# Nanobody mutations against a Pseudonocardiaceae TNT domain-containing protein

The target, a TNT domain-containing protein from Pseudonocardiaceae, possibly represented by a single domain: MELEPGTEIDRFGEDDGNLVYAVGTPFSERSLVPEWVERPYHAYRVRQPVQVLTGAAIPWFEQPGGGTAYLLPDAIGELVALGRLVEISGRDRPRG

The starting nanobody binder, numbered sequentially rather than by an antibody scheme: EVQLVESGGGLVQAGGSLRLSCVASGIPIRDLLMAWYRQPPGNERDWVATIDGDYLDYADSVKGRFTVSRDNAKNTLYLQMNSLEPEDTATYYCWDSFLNIWGQGTLVTVSS

In silico complex, binder last:
Amino acid sequence: MELEPGTEIDRFGEDDGNLVYAVGTPFSERSLVPEWVERPYHAYRVRQPVQVLTGAAIPWFEQPGGGTAYLLPDAIGELVALGRLVEISGRDRPRG
Amino acid sequence: EVQLVESGGGLVQAGGSLRLSCVASGIPIRDLLMAWYRQPPGNERDWVATIDGDYLDYADSVKGRFTVSRDNAKNTLYLQMNSLEPEDTATYYCWDSFLNIWGQGTLVTVSS
Repeated sequence: MELEPGTEIDRFGEDDGNLVYAVGTPFSERSLVPEWVERPYHAYRVRQPVQVLTGAAIPWFEQPGGGTAYLLPDAIGELVALGRLVEISGRDRPRG
Repeated sequence: EVQLVESGGGLVQAGGSLRLSCVASGIPIRDLLMAWYRQPPGNERDWVATIDGDYLDYADSVKGRFTVSRDNAKNTLYLQMNSLEPEDTATYYCWDSFLNIWGQGTLVTVSS
């Protein structure tokens, strides 16, 4: 699928990864290892259309999952450098 | 089309080593939670190892002998198996949590 400009996404982790979620998805809905909750939180806005794979996070680590995940074609830092994404500030990390 | 293809299985003597590969196509694996499973002949599929970013975890039966890793440039997941025992005989599968897909499997036979 294609993420349209204005779409907001977020991640627990650095910009060297390519797995993101719809902004504000509770951590328990992401099906990530529990230790990832301690990673830096970042949010981004789509500036130019980006082709992604999408899926619902499956239940994992005794967490419900169900959050909408996007798999980017390149690392976030590469997409920011190309002007496809921009990092945004003022988003609070979602609670549990 | 998204596929996972395992390779590297074969016949090896006890105490030997093998390296399994899982080449992914159509899905970048850099950040995916992925796992290796194995199915011994006549038994259920058992979890072997998980990788998620820097997180690594192993079944007790393989700790210290097996190492999971990935090469993002080659979009490939690896399982290095050392000090193999006859009990390690199984078909080995890679699995992806994002699409919940499996490879076709690669057979490992460890002879005594």

All structures and outcomes described here are model predictions, and none comes from an experiment.

## G53S+F98I

Binder Gly53 in CDR2 gains a hydroxyl side chain, and Phe98 in CDR3 becomes aliphatic. Neither has assignable contacts, because the starting design cannot be placed reliably on the target. If the binder is edited by G53S+F98I, it is predicted to bind less strongly. The mutant's placement is also uncertain, so no structural reason can be given.

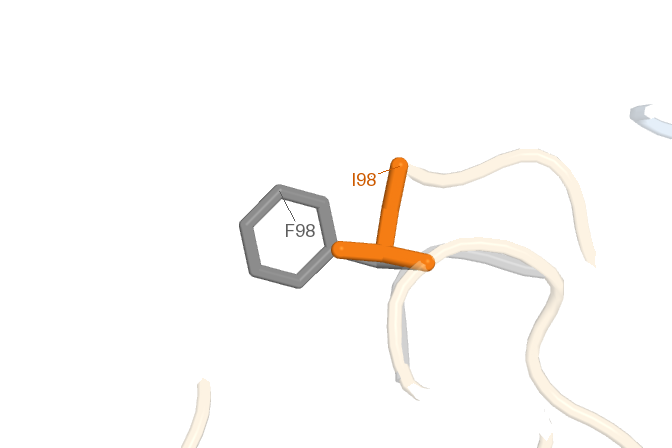
F98I, with the old binder laid onto the new pose and no target residue near enough to draw; close-ups show old side chains in gray, new ones in orange and target residues in blue. Only one of the repeated predictions is pictured each time, with dashes for its possible hydrogen bonds; some don't hold up in repeat predictions, and the text doesn't count them.

## R30N+F98T

Binder Arg30 in CDR1 loses its charge and Phe98 becomes small and polar, both without known partners. When R30N+F98T is applied, predicted contact with the target should weaken. Again, no dependable pose emerges to explain the result.

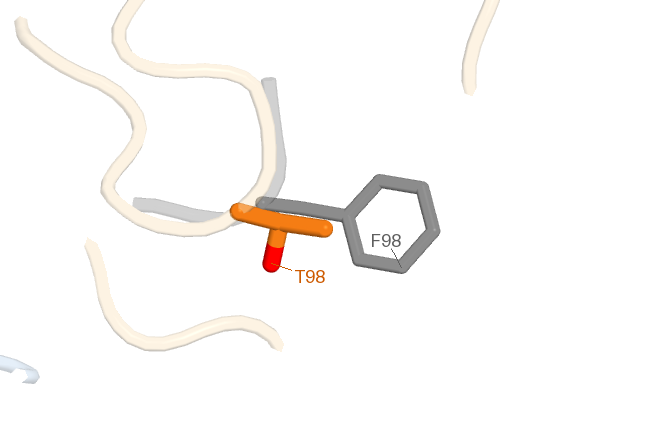
F98T, with the old binder laid onto the new pose and no target residue near enough to draw.

## R30N+L99F

The same CDR1 mutation accompanies an aromatic replacement for binder Leu99 in CDR3, whose partners are equally unknown. With R30N+L99F, the binder likely ranks below the running best in predicted binding. Its position remains unresolved, and neither mutation can be singled out.

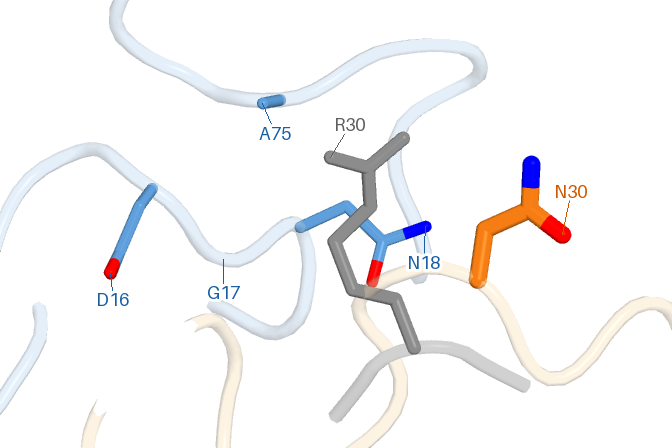
R30N, shown with target Asp16, Gly17, Asn18 and Ala75.

## L33F

Binder Leu33 in CDR1, as yet without defined contacts, becomes a larger aromatic residue. L33F, when compared with the running best, produces looser predicted binding. The added ring does not settle the binder into a trustworthy pose.

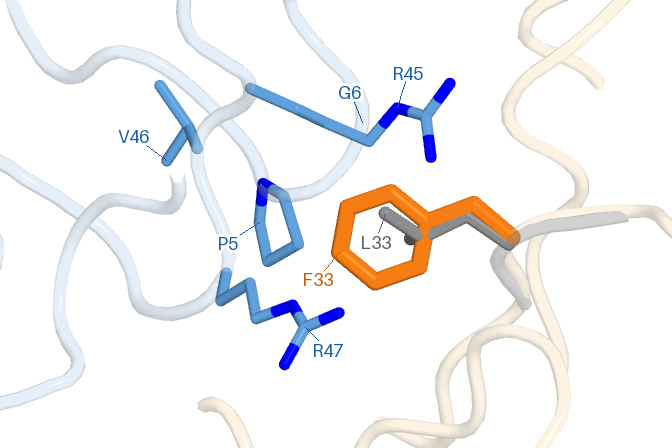
L33F, with the old binder laid onto the new pose, shown with target Pro5, Gly6, Arg45, Val46 and Arg47.

## I27L+L33V

These conservative CDR1 mutations move a branch at binder Ile27 and shorten Leu33, neither of which has established partners. With I27L+L33V in place, computed binding is weaker than for the running best. There are no reliable contacts to interpret, and the starting design remains the running best.

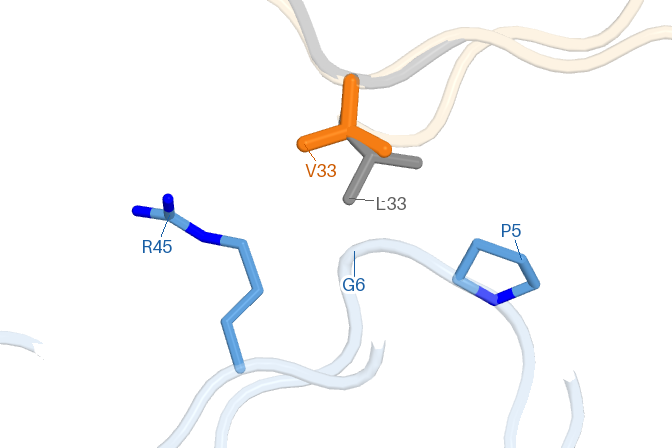
L33V, with the old binder laid onto the new pose, shown with target Pro5, Gly6 and Arg45.

## D52A

Binder Asp52 in CDR2, also without assigned contacts, exchanges its carboxylate for a methyl group. Carrying D52A, the binder is probably stronger than the running best, according to the prediction.

A defined pose now appears, with Ala52 resting against Trp36 in a target helix. Burying a carboxylate beside a nonpolar ring costs hydration energy, so removing the charge plausibly lets these surfaces meet. D52A is carried forward.

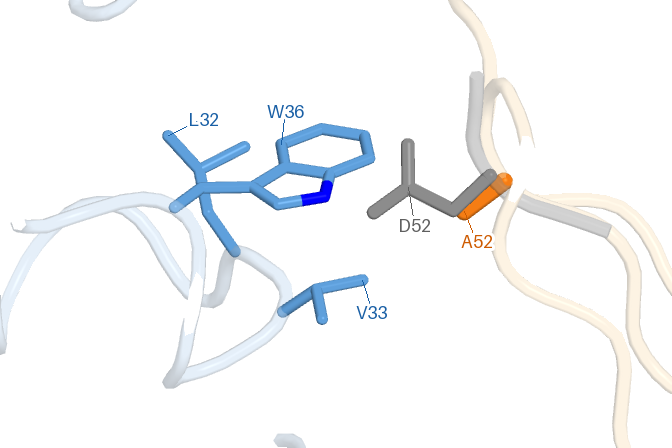
D52A, shown with target Leu32, Val33 and Trp36.

## I27W+P28R

In CDR1, binder Ile27 lies against target strand residues Leu53 and Leu71, and Pro28 also meets Leu71. If the binder is edited by I27W+P28R, it is expected to bind more strongly.

Trp27 retains target Leu71, while Arg28 forms a backbone hydrogen bond to target Asn18. Binder Arg30 and Leu32 pick up target Ala75 and Leu19, respectively, although binder Asp31 loses its contact with target Gly17 and its hydrogen bonds to the Asn18 and Leu19 backbone. Replacing proline frees a backbone NH and may let the loop reseat, but the indole could contribute too. Both mutations are kept.

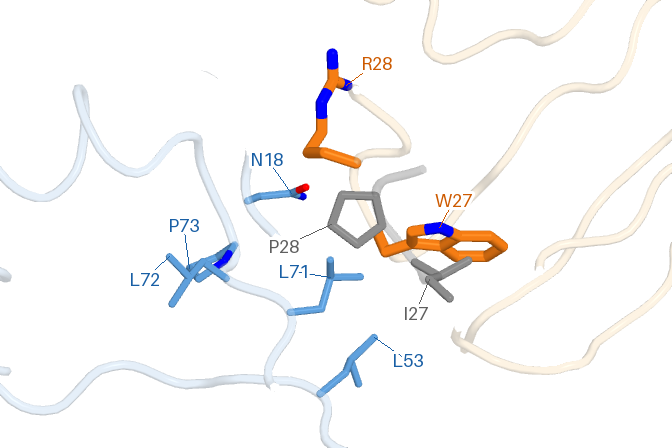
I27W+P28R, shown with target Asn18, Leu53, Leu71, Leu72 and Pro73.

## L32V+L33F

Binder Leu32 in CDR1 touches target Leu19 and Leu71, and its neighbor Leu33 touches target loop residues Trp60 and Phe61. When L32V+L33F is applied, modelled contact with the target should weaken.

Val32 no longer reaches target Leu19. Phe33 keeps target Trp60 but trades Phe61 for target Leu32 and Trp36. Despite some contacts regained by binder Trp27 and Asp31, the original leucines seem to fit better, and they stay.

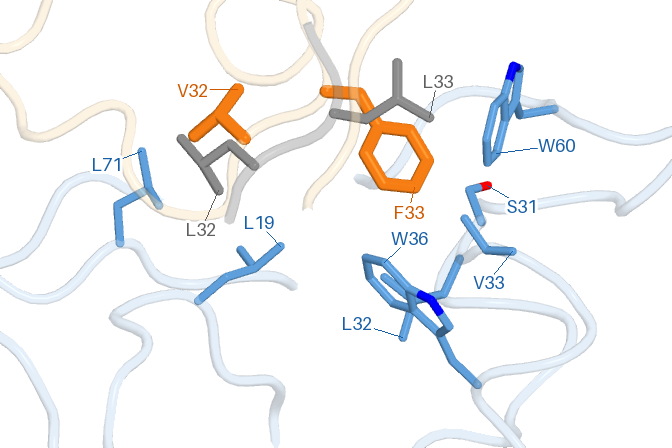
L32V+L33F, shown with target Leu19, Leu32, Trp36, Trp60 and Leu71.

## L33P+F98Y

Binder Leu33 contacts target Trp60 and Phe61, while Phe98 covers a largely nonpolar strand surface formed by target Leu19, Leu53, Thr54, Ala69 and Leu71. With L33P+F98Y, the binder likely ranks below the running best in computed affinity.

Pro33 keeps only Trp60, and binder Tyr55 also loses Phe61. Tyr98 hydrogen-bonds to target Tyr21 and the backbone of target Arg30 and Ser31, but leaves Leu53, Thr54 and Leu71. The new polar bonds may not repay the lost packing, though the proline could be responsible as well.

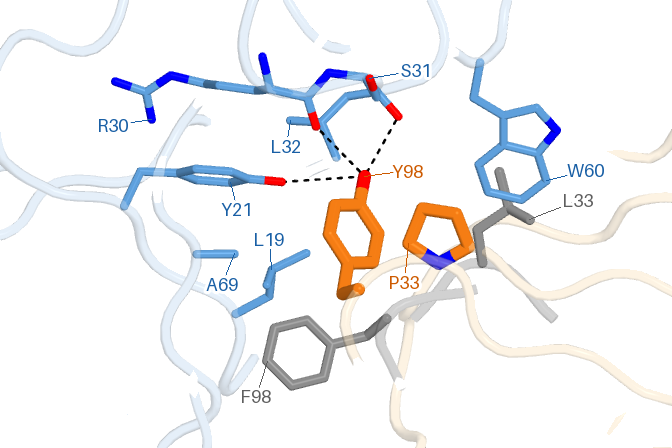
L33P+F98Y, shown with target Leu19, Tyr21, Arg30, Ser31, Trp60 and Ala69.

## R30Y+L99M

Binder Arg30 lies along target loop residues Gly17, Asn18 and Ala75 and forms a salt bridge with target Glu78. Binder Leu99 only grazes target Leu53. R30Y+L99M, when compared with the running best, produces tighter predicted binding.

Tyr30 gives up the salt bridge but retains the other contacts, adds target Asp74 and hydrogen-bonds to the Ala75 backbone. Met99 settles against target Leu53. A ring with a polar tip appears to suit these loops, and flexible methionine may reach the strand more easily. Their shares cannot be separated, and both are carried forward.

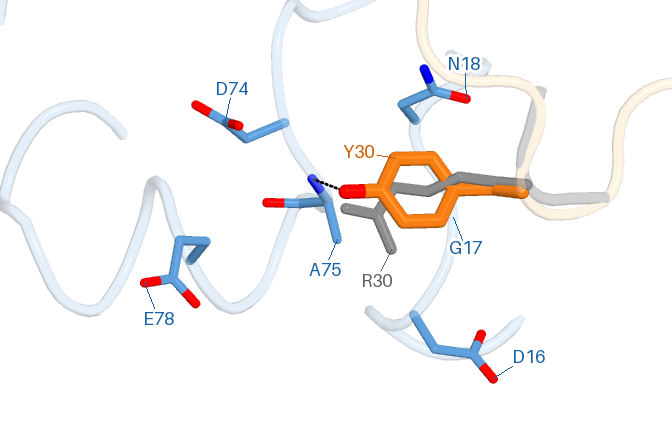
R30Y, shown with target Gly17, Asn18, Asp74, Ala75 and Glu78.

## A52L+F98H

Binder Ala52 touches target Trp36, and Phe98 occupies the strand surface around target Leu19, Leu53 and Leu71. With A52L+F98H in place, predicted binding is far weaker than for the running best.

Leu52 extends to target Leu32, Val33 and Phe61, but His98 retains only target Leu19. Binder Asp31 also loses a salt bridge with target Arg39. The smaller, more polar imidazole is the likely liability, since it leaves much of the hydrophobic patch. Neither mutation is kept.

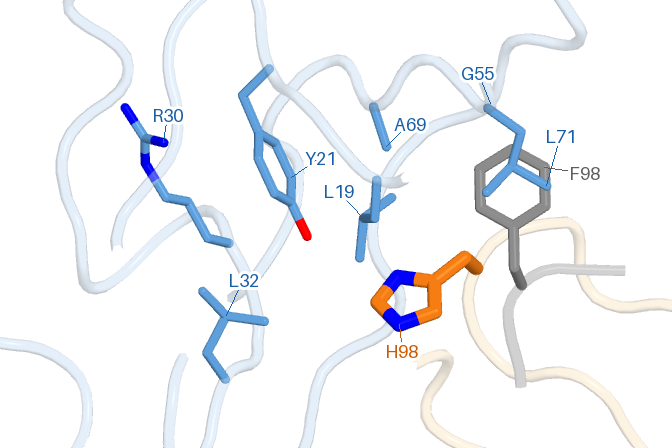
F98H, shown with target Leu19, Tyr21, Gly55, Ala69 and Leu71.

## Y30R+F98H

Binder Tyr30, which spans the target loops and bonds to the Ala75 backbone, reverts to arginine, while histidine again replaces Phe98 on the strands. Carrying Y30R+F98H, the binder is probably far weaker than the running best, as modelled.

Arg30 loses target Asp74 and the hydrogen bond, and His98 again holds only target Leu19. Large losses with different partner mutations implicate histidine, although it is never tested alone.

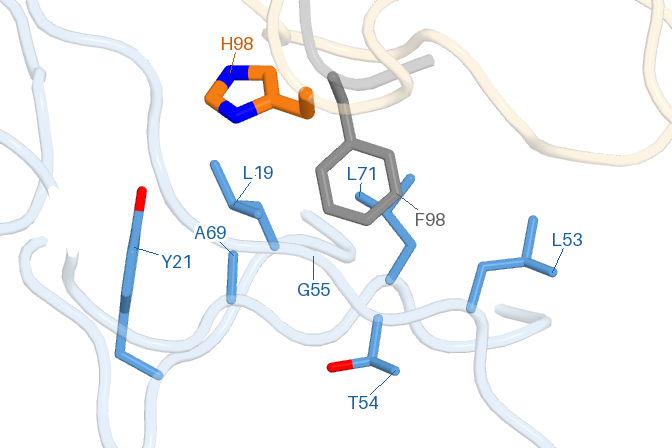
F98H, shown with target Leu19, Leu53, Thr54, Ala69 and Leu71.

## A52L+W95F

Binder Ala52 meets target Trp36, and Trp95 in CDR3 meets target loop residues Ile58 and Trp60. If the binder is edited by A52L+W95F, it is predicted to bind more strongly.

Leu52 bridges target Leu32, Trp36 and Phe61, and Phe95 preserves the tryptophan's partners. Binder Ala35 and Thr50 now reach target Trp60, and binder Ser97 reaches Ile58. Binder Tyr30 loses target Gly17, and Asp31 its salt bridge with target Arg39. Leucine may fill spare hydrophobic space while the smaller ring lets the target loop approach. Both are retained, which further suggests that histidine caused the loss with A52L+F98H.

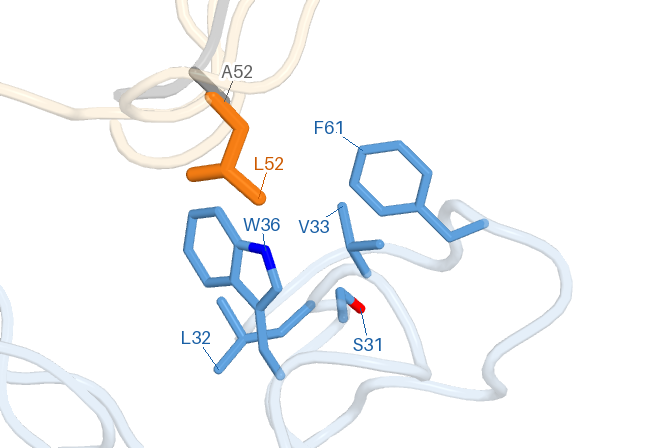
A52L, shown with target Ser31, Leu32, Val33, Trp36 and Phe61.

## L32Y

Binder Leu32, in contact with target Leu19 and Leu71, becomes a bulkier aromatic residue. When L32Y is applied, contact with the target should weaken, by the model's estimate.

Tyr32 keeps both partners, but binder Tyr30 regains target Gly17 and loses its hydrogen bond to Ala75. The ring may displace CDR1. Together with the valine mutant, this suggests that leucine is about the size the site accommodates.

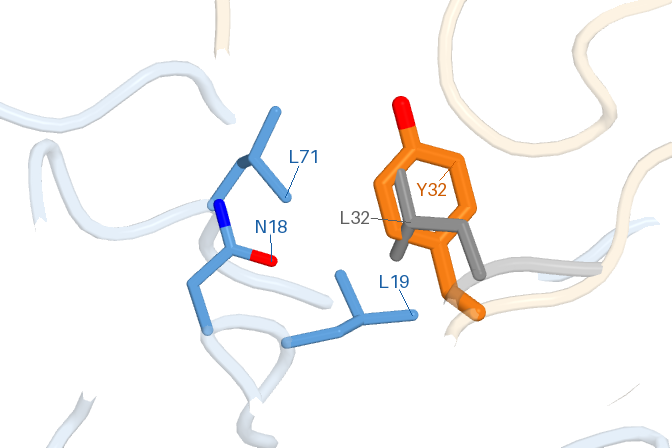
L32Y, shown with target Asn18, Leu19 and Leu71.

## Y55I

Binder Tyr55 in CDR2 lies against target loop residues Val33 and Phe61. With Y55I, the binder likely ranks far below the running best in predicted binding.

Ile55 keeps Val33 but loses Phe61. Binder Ala35 also parts from target Trp60, and Phe98 from target Gly55. Hydrophobicity alone appears insufficient: tyrosine's reach and flat ring probably help seat this side of the interface, so it stays.

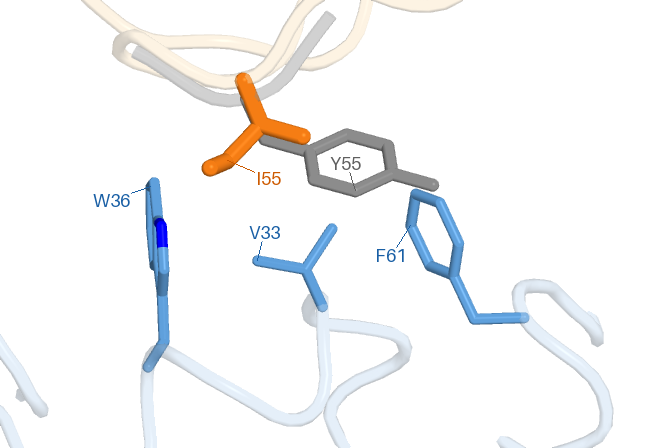
Y55I, shown with target Val33, Trp36 and Phe61.

## L33P+A35I

Binder Leu33 touches target Trp60 and Phe61, and Ala35, also in CDR1, touches Trp60. L33P+A35I, when compared with the running best, produces far looser computed binding.

Pro33 again loses Phe61, and Ile35 makes no persistent target contact despite its size. Binder Trp27 gains contacts, but Tyr30 loses its hydrogen bond and binder Leu32 leaves target Leu19. Proline's constrained backbone, crowding by isoleucine, or both may shift the loop.

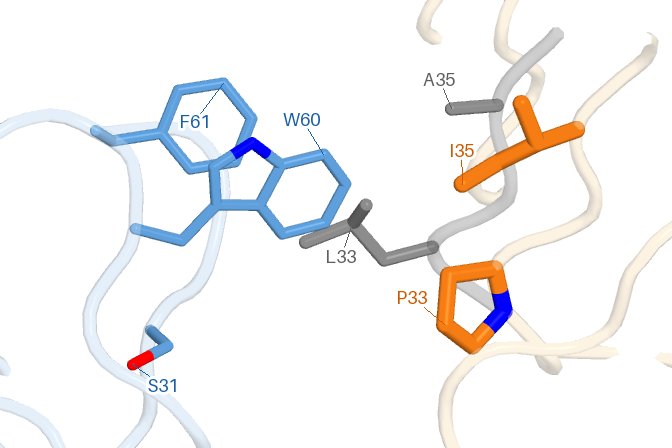
L33P+A35I, shown with target Ser31, Trp60 and Phe61.

## Y30S+L52A

Binder Tyr30 contacts target Asn18, Asp74 and Ala75, and Leu52 contacts target Leu32, Trp36 and Phe61. With Y30S+L52A in place, expected binding is weaker than for the running best.

Ser30 merely brushes target Asp16, Gly17 and Asn18, without the Ala75 hydrogen bond, and Ala52 keeps only Trp36. Both shorter side chains cover less of the target, so either could account for the decline.

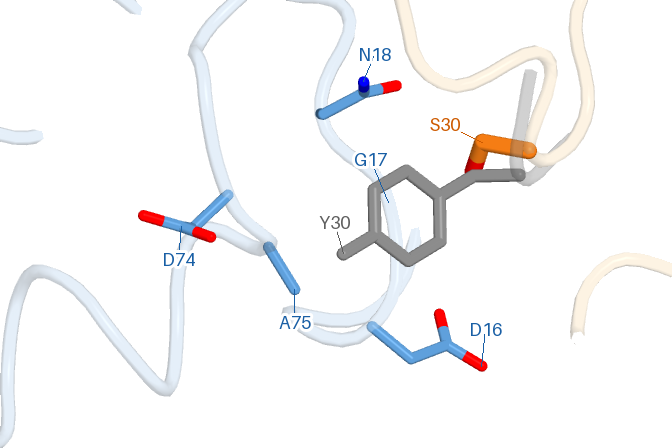
Y30S, shown with target Asp16, Gly17, Asn18, Asp74 and Ala75.

## G26Q+D31F

In CDR1, binder Gly26 grazes target Leu53, while Asp31 forms a salt bridge with target Arg11 and sits near the like-charged target Asp16. Carrying G26Q+D31F, the binder is probably far weaker than the running best in predicted affinity.

Gln26 finds no stable partner. Phe31 lies against target Asp16 and Gly17, the salt bridge disappears, and binder Tyr30 loses its hydrogen bond. A nonpolar ring seems poorly matched to this charged edge, though losing glycine's flexibility may also matter.

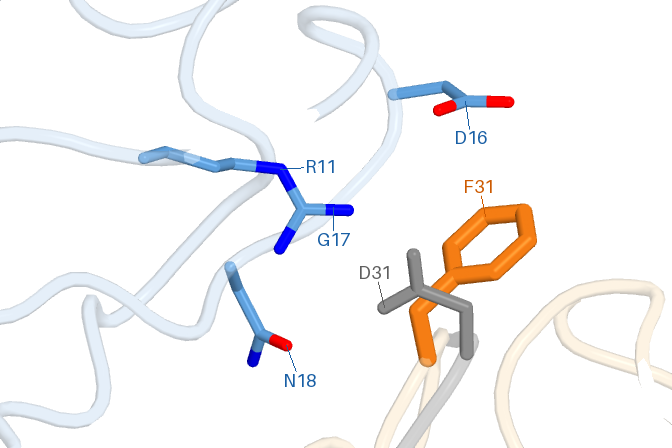
D31F, shown with target Arg11, Asp16, Gly17 and Asn18.

## G53R+S97R

Binder Gly53 in CDR2 lightly touches target Trp36, and Ser97 in CDR3 meets target Ile58. If the binder is edited by G53R+S97R, it is predicted to bind much less strongly.

Arg53 contacts Trp36 and pairs with target Asp16, but also approaches the positive target Arg11 and Arg39. Arg97 places its charge beside nonpolar Ile58. Binder Tyr30 loses its hydrogen bond, and binder Leu32 leaves target Leu19. Repulsion and added bulk plausibly outweigh the new salt bridge, and neither arginine is kept.

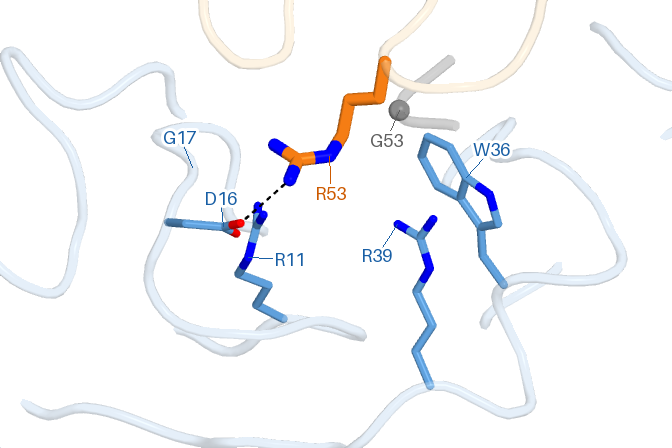
G53R, shown with target Arg11, Asp16, Gly17, Trp36 and Arg39.

## The resulting design

The overall best design carries I27W+P28R+R30Y+D52L+W95F+L99M. It has a confidently modelled interface and ranks far above the starting design in predicted binding.

Its sequence: EVQLVESGGGLVQAGGSLRLSCVASGWRIYDLLMAWYRQPPGNERDWVATILGDYLDYADSVKGRFTVSRDNAKNTLYLQMNSLEPEDTATYYCFDSFMNIWGQGTLVTVSS

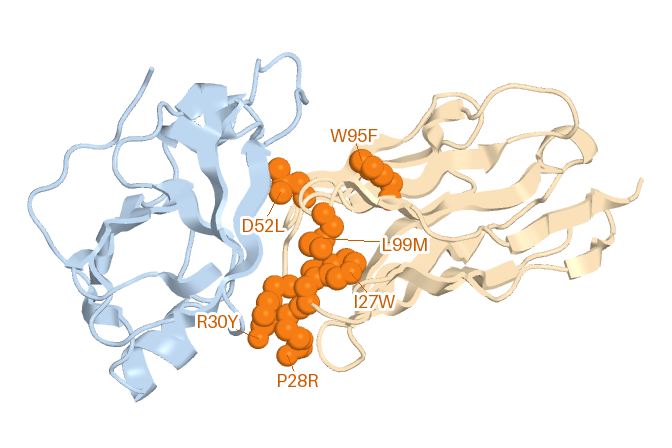
The final complex, with the target in pale blue, the binder in pale orange and side chains that differ from the start as orange spheres.

## What this target wants from a binder

The predictions favor coverage of two hydrophobic regions. On the target strands around Leu19, Leu53, Ala69 and Leu71, binder position 98 does best with phenylalanine, supported by leucine at 32, tryptophan at 27 and methionine at 99. Around target Leu32, Val33, Trp36, Ile58, Trp60 and Phe61, they favor an uncharged, nonpolar residue at binder position 52, leucine in the best design, and tyrosine at 55. Leucine at 33, phenylalanine at 95 and small residues at 35, 50 and 97 complete that face.

At the polar rim, the predictions favor binder Tyr30 bonding to the target Ala75 backbone, Arg28 bonding through its own backbone to target Asn18, and Asp31 paired with target Arg11.

They disfavor aspartate at binder position 52, isoleucine at 55 and tyrosine at 32, the last two even though both retain hydrophobic contacts. Evidence from paired mutations, which is less direct, also argues against more polar rings at 98, proline at 33, a nonpolar ring at 31 and bulky replacements at 26, 35, 53 and 97, particularly a positive charge near target Arg11 and Arg39.